# Mutations in a minibinder against a bacterial DUF302 domain-containing protein

Target, a DUF302 domain-containing protein: MEGLTSIRSRFGPKETMDRLEAEIRAQGMTVFARIDHAAGAAEVGLTLPPTELIIFGNARAGTPLMQSAQTVGIDLPLKALVWEDTAGTTWLSYNEPGWIAQRHRVDANAEQVVSKMAAALSAMSRKAADSQ

Starting minibinder: SSAAETAKEDAGLSPEQIHEKSKRQDADRHLKDIRIGFKHLMKHGDLSEPQDLKNFYYAYGYAKKLVKREKGKHKDANALLAEMEEVVKKLKAA

Here is the predicted structure of the unmutated complex.
Amino acid sequence: MEGLTSIRSRFGPKETMDRLEAEIRAQGMTVFARIDHAAGAAEVGLTLPPTELIIFGNARAGTPLMQSAQTVGIDLPLKALVWEDTAGTTWLSYNEPGWIAQRHRVDANAEQVVSKMAAALSAMSRKAADSQ
Amino acid sequence: SSAAETAKEDAGLSPEQIHEKSKRQDADRHLKDIRIGFKHLMKHGDLSEPQDLKNFYYAYGYAKKLVKREKGKHKDANALLAEMEEVVKKLKAA
Repeated sequence: MEGLTSIRSRFGPKETMDRLEAEIRAQGMTVFARIDHAAGAAEVGLTLPPTELIIFGNARAGTPLMQSAQTVGIDLPLKALVWEDTAGTTWLSYNEPGWIAQRHRVDANAEQVVSKMAAALSAMSRKAADSQ
Repeated sequence: SSAAETAKEDAGLSPEQIHEKSKRQDADRHLKDIRIGFKHLMKHGDLSEPQDLKNFYYAYGYAKKLVKREKGKHKDANALLAEMEEVVKKLKAA
């Protein structure tokens, strides 16, 4: 899927999300919210396999992008989804910062910031999922 | 529970013990969600309505997958599936 990175986790959904949250906080970022979509579905009589969103970031990382194109603010703060597919495999997915920047036509001068965001997301996600 | 609360609970456990605990917690969470959804559907839904019938069979499929993944050893999952099987029997008899 264009603009979406998904990696397989060797752990279940809870362990993957707990590890990811720990990595986010170790980077000095704020966790703004966790949204448990499976619990939300259950509350209205529907079934969804484990599907949980974490919303995180900080102004230092996001502000340069929004200074270039304020519309980027609709796609920030960053988000990651930990979910289980029908085969029982746990996935960790996130929107690629490069895709977000391209979508909003962020200035080429912000390219280093975008690259740093992408590298940080990749590193945190790989550690959370214990993948190469 | 928070990452700090989990870290406190996990103090003194090996990596393998933490992993096995997390697997059980995932199964219990998934079971809880299926049971809540099933109870909501039985209380507020109507299985003669196509969408409610579809939602029931979707939940039933996941209950079967959970019991299979737990190799029949999760007593609460087995109980939920048995309750849902009784509903299936009534639907087929009608």

All structures and changes in binding described here were computed, not measured.

Design 1. R29N+I36M altered two residues on binder helix 2: R29 formed a salt bridge with target E52, and I36 rested against target A42. In a word, the predicted result was worse. No reliable binding pose emerged. Loss of the salt bridge was a plausible cause, although the two mutations were not separated.

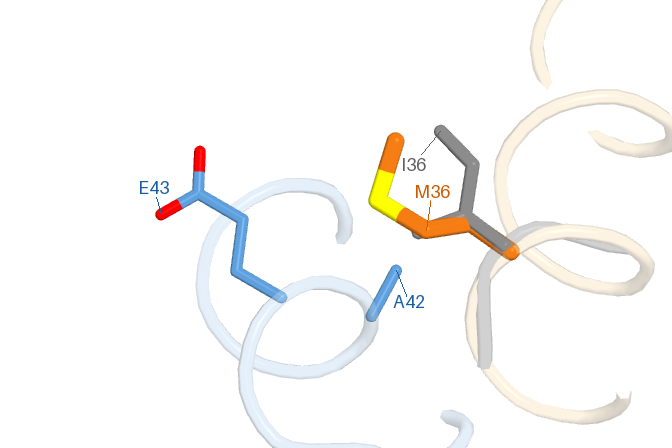
I36M beside target A42 and E43, with the old side chain in gray, the new one in orange and target residues in blue. Throughout, dashed lines are the polar contacts of just the one model drawn; only those that persist from model to model count as bonds in the text.

Design 2. H19K+Y62M replaced a helix 2 histidine hydrogen-bonded to target E15 and a helix 3 tyrosine lying against target T47 and P49. Owing to these mutations, the modelled complex weakened greatly. The binder could not be placed with confidence, so which contacts failed was unclear.

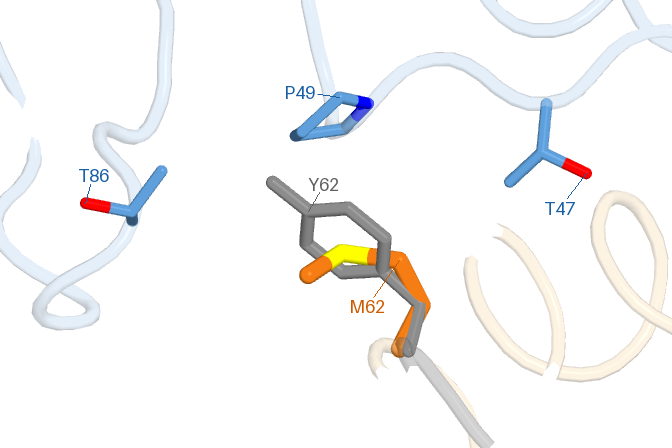
Y62M with target T47, P49 and T86.

Design 3. D26L+Y58T+A59Q spanned helices 2 and 3. D26 touched target P13 and K14 and hydrogen-bonded to the latter's backbone; Y58 lay against target T47, which A59 only grazed. Engagement was predicted to be severely impaired, and no dependable pose was found. Leucine's side chain cannot accept a hydrogen bond and threonine offers less surface than tyrosine, so either may have contributed.

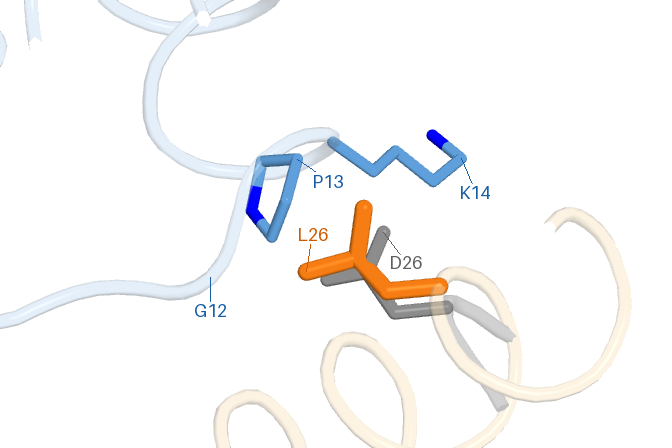
D26L, superimposed on the earlier design's pose, with target G12, P13 and K14.

Design 4. H30Q+D33Y changed helix 2, where H30 contacted target P50 and D33 sat near the like charge of target D36. With these mutations, predicted binding appeared enhanced, and this became the working design. Q30 kept its contact and hydrogen-bonded to the backbone of target L48. Y33 hydrogen-bonded to target D36 and covered target A38, A39 and A42. Elsewhere, binder S1 and Y62 gained hydrogen bonds to target E21 and E84, respectively, while binder K65 lost one to target T86. Exchanging repulsion for a ring over small nonpolar residues probably helped, but neither mutation was tested alone.

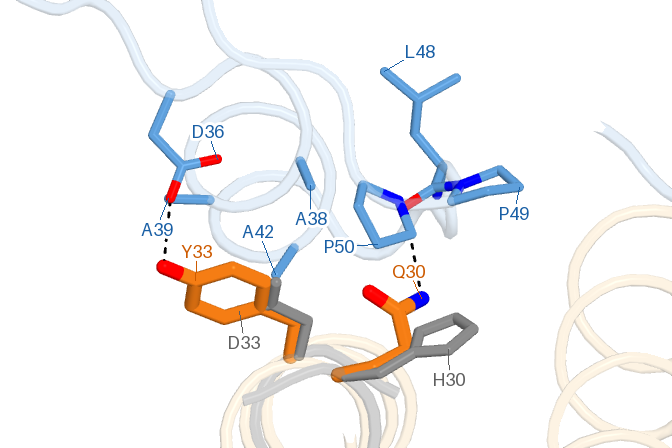
H30Q+D33Y with target D36, A38, A39, A42, L48 and P50.

Design 5. D10N removed a charge from a helix 1 position without lasting target contact. The mutation improved computed binding and was retained. N10 also made no persistent contact, and binder T6 lost its hydrogen bond to target K14. The contacts did not explain the gain.

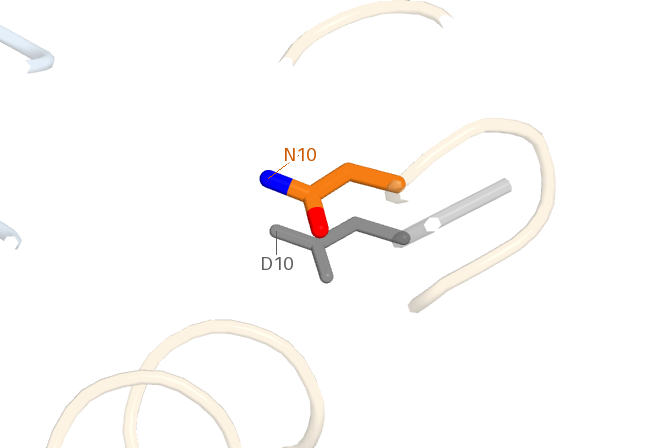
D10N, with no target residue near enough to be drawn.

Design 6. Y62M, now alone, replaced the tyrosine that touched target T47 and P49 and hydrogen-bonded to target E84. The prediction was, in short, worse. M62 preserved both packing contacts but not the hydrogen bond, suggesting that the hydroxyl or the rigid ring mattered.

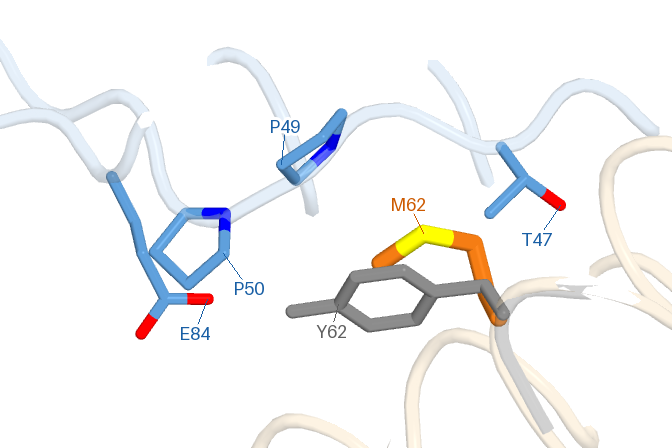
Y62M with target T47, P49, P50 and E84.

Design 7. L31A+G37A changed helix 2, where L31 had no stable target contact and G37 skimmed target A42 and G45. With the two alanines, the modelled complex strengthened, and both were carried forward. A31 remained off the interface, while A37 and binder L41 now rested on target G45. The added methyl at position 37 may have filled a gap or steadied the helix, although L31A could also have contributed.

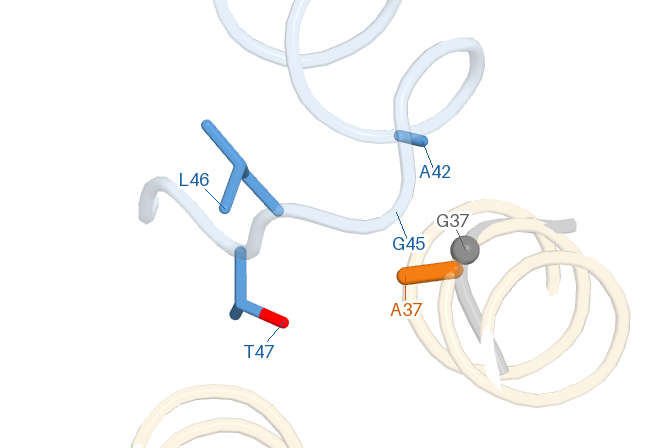
G37A with target A42, G45, L46 and T47.

Design 8. R29L+Y33F replaced the arginine paired with target E52 and the tyrosine hydrogen-bonded to target D36. The binder's engagement was expected to be greatly impaired. No trustworthy pose was obtained, but neither new side chain could make those polar bonds. As in design 1, the result was consistent with a need for R29 without isolating it.

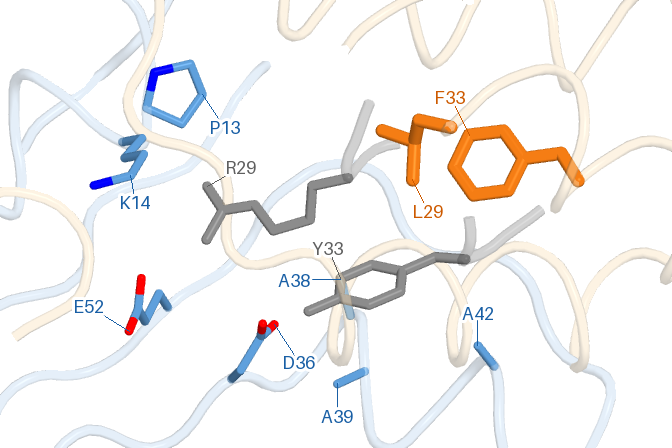
R29L+Y33F, superimposed on the earlier design's pose, with target D36, A38, A39, A42 and E52.

Design 9. T6E+I36Y altered a helix 1 threonine touching target D18 and the isoleucine lying against target A42 and E43. In their presence, predicted binding appeared diminished. E6 formed a salt bridge with target K14 but approached the negative target D18, and Y36 only brushed target A42. Binder A3, H40 and L41 also each lost a contact. Repulsion may have offset the new bridge, and the ring may have fitted poorly.

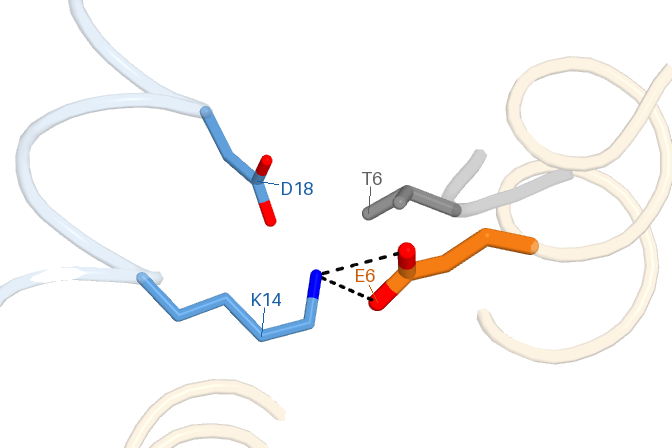
T6E with target K14 and D18.

Design 10. A3L+Q25M changed A3 on helix 1, which touched target E21, and Q25 on helix 2, which touched target K14. When introduced, the pair impaired modelled binding. L3 contacted target A22 instead, while M25 stayed against target K14. Extra bulk at position 3 or lost polarity at position 25 could have been responsible.

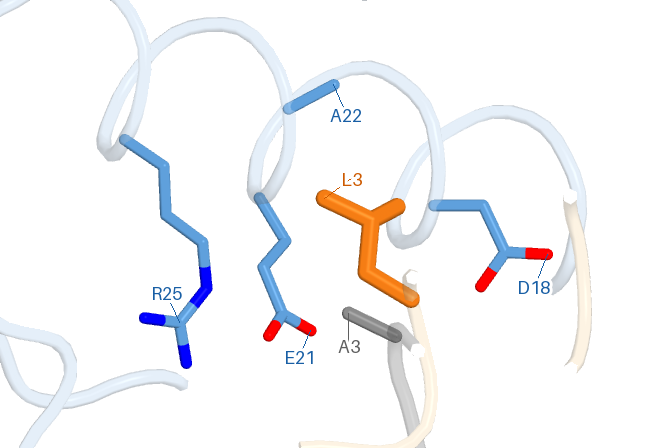
A3L with target D18, E21, A22 and R25.

Design 11. In S2N+A3G+D26N, the original serine grazed target R34, the alanine touched target E21, and the aspartate engaged target P13 and K14. Put briefly, the prediction was far worse. N2 and G3 made only marginal contacts; N26 retained target P13 but lost target K14, including the backbone hydrogen bond. A carboxylate suits the exposed backbone amides near the start of a target helix, which may explain why both designs replacing D26 fared so poorly, though each carried other mutations.

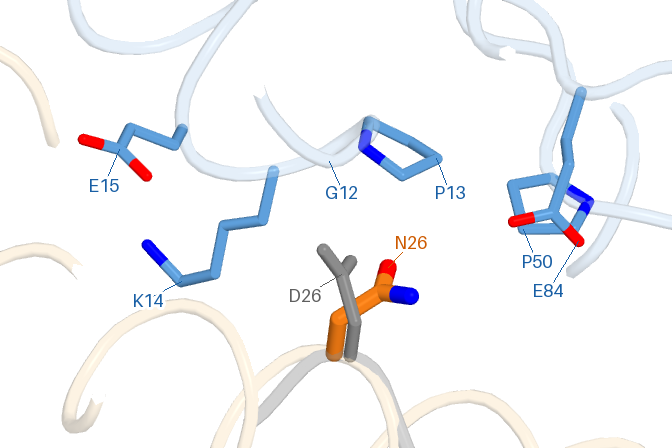
D26N with target G12, P13, K14, E15, P50 and E84.

Design 12. N55Y enlarged a helix 3 residue that lay against target L46. As a result, the computed complex weakened. Y55 still touched that leucine, but binder Y58 lost its contact with target T47. The larger side chain probably disturbed the fit of helix 3 along this target loop.

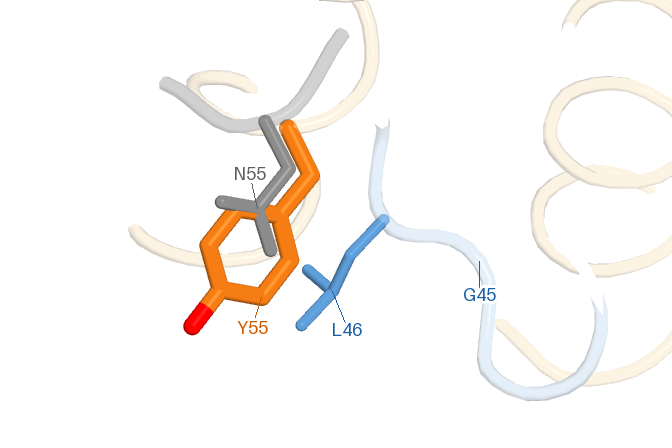
N55Y with target G45 and L46.

Design 13. Q30R+A63L+E85D changed Q30, which touched target P50, and two residues on helices 3 and 4 without steady target contacts. Engagement was predicted to be enhanced, and all three mutations entered the working design. R30 stayed against target P50 and added a salt bridge to target E84, while L63 and D85 remained off the interface. The bridge was the likeliest explanation, though effects on the binder's fold were not excluded.

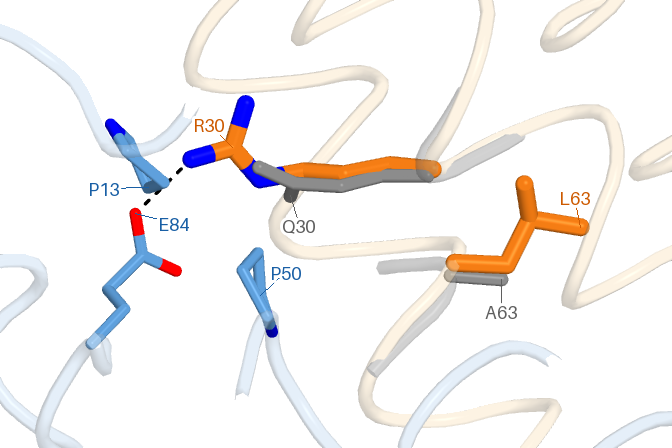
Q30R+A63L with target P13, P50 and E84.

Design 14. S2D+Q25N+Y58R replaced a serine by then hydrogen-bonded to target R34, a glutamine against target K14 and a tyrosine against target T47. With these mutations present, modelled binding appeared reduced. N25 kept its contact, but D2 had no lasting partner, R58 scarcely reached target T47, and binder D26 lost contact with target P13. The lost hydrogen bond and aromatic packing may both have mattered.

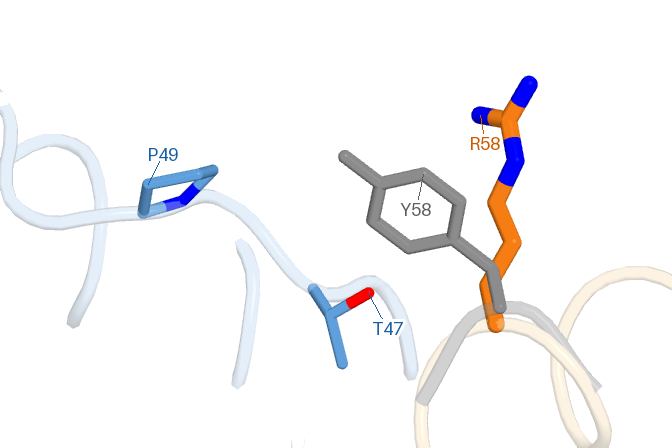
Y58R with target T47 and P49.

Design 15. A3D put an acid in place of the alanine touching target E21. The mutation had essentially no effect on predicted binding and was not retained. D3 lay near the like charge of target E21 but also against the positive target R25, and these influences may have cancelled.

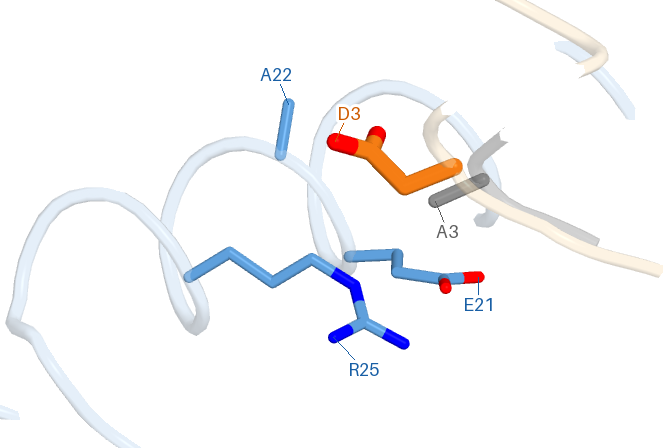
A3D with target E21, A22 and R25.

Design 16. A3L+I36L replaced the alanine against target E21 and the isoleucine against target A42 and E43. In sum, the predicted outcome was worse. L3 touched target E21 and A22, whereas L36 kept only target A42. Isoleucine's shape may have fitted better, but A3L, also present in design 10, could equally have been the cause.

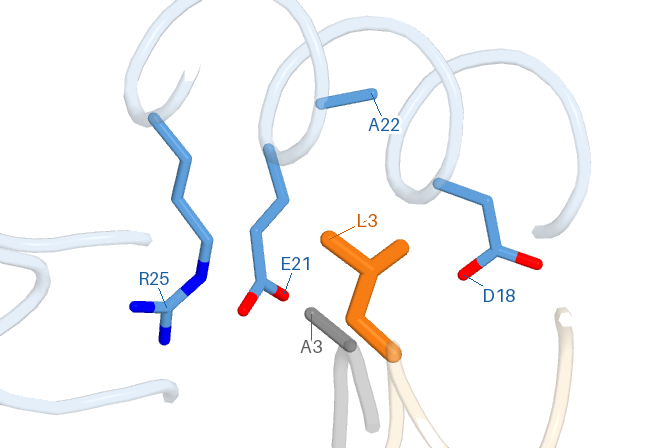
A3L with target D18, E21, A22 and R25.

Design 13 was the best overall, carrying D10N+H30R+L31A+D33Y+G37A+A63L+E85D relative to the start. It was predicted to bind far better than the starting minibinder, with a confidently modelled interface.

Final minibinder: SSAAETAKENAGLSPEQIHEKSKRQDADRRAKYIRIAFKHLMKHGDLSEPQDLKNFYYAYGYLKKLVKREKGKHKDANALLAEMDEVVKKLKAA

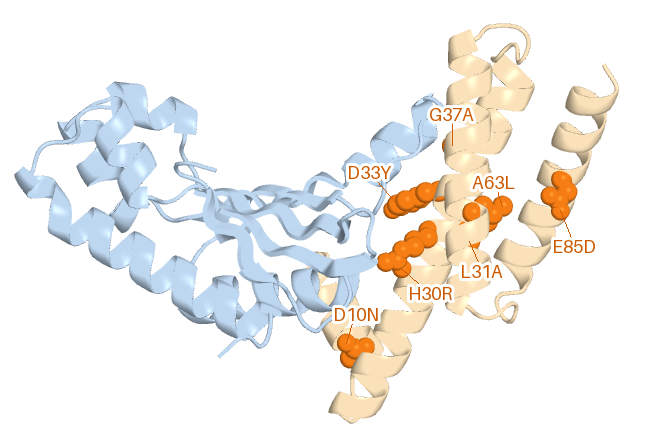
The whole final complex, with the target in pale blue, the binder in pale orange and side chains differing from the start as orange spheres.

The predictions favored an interface carried mainly by binder helix 2, with polar groups matched to the target: aspartate at position 26 for the backbone of target K14, arginines at 29 and 30 for target E52 and E84, and tyrosine at 33 for target D36 and the adjacent alanines. Histidine at 19 met target E15, while isoleucine at 36 and alanine at 37 suited the surface around target A42 and G45. Most of these preferences were inferred from combined mutations.

On helix 3, the predictions favored a compact asparagine at 55 and tyrosines at 58 and 62 along the target loop from L46 to P49. Position 3 on helix 1 accepted alanine or aspartate. The predictions argued against removing the polar anchors, placing acids beside target D36 or D18, adding bulk at 36 or 55, and giving up the helix 3 aromatic rings.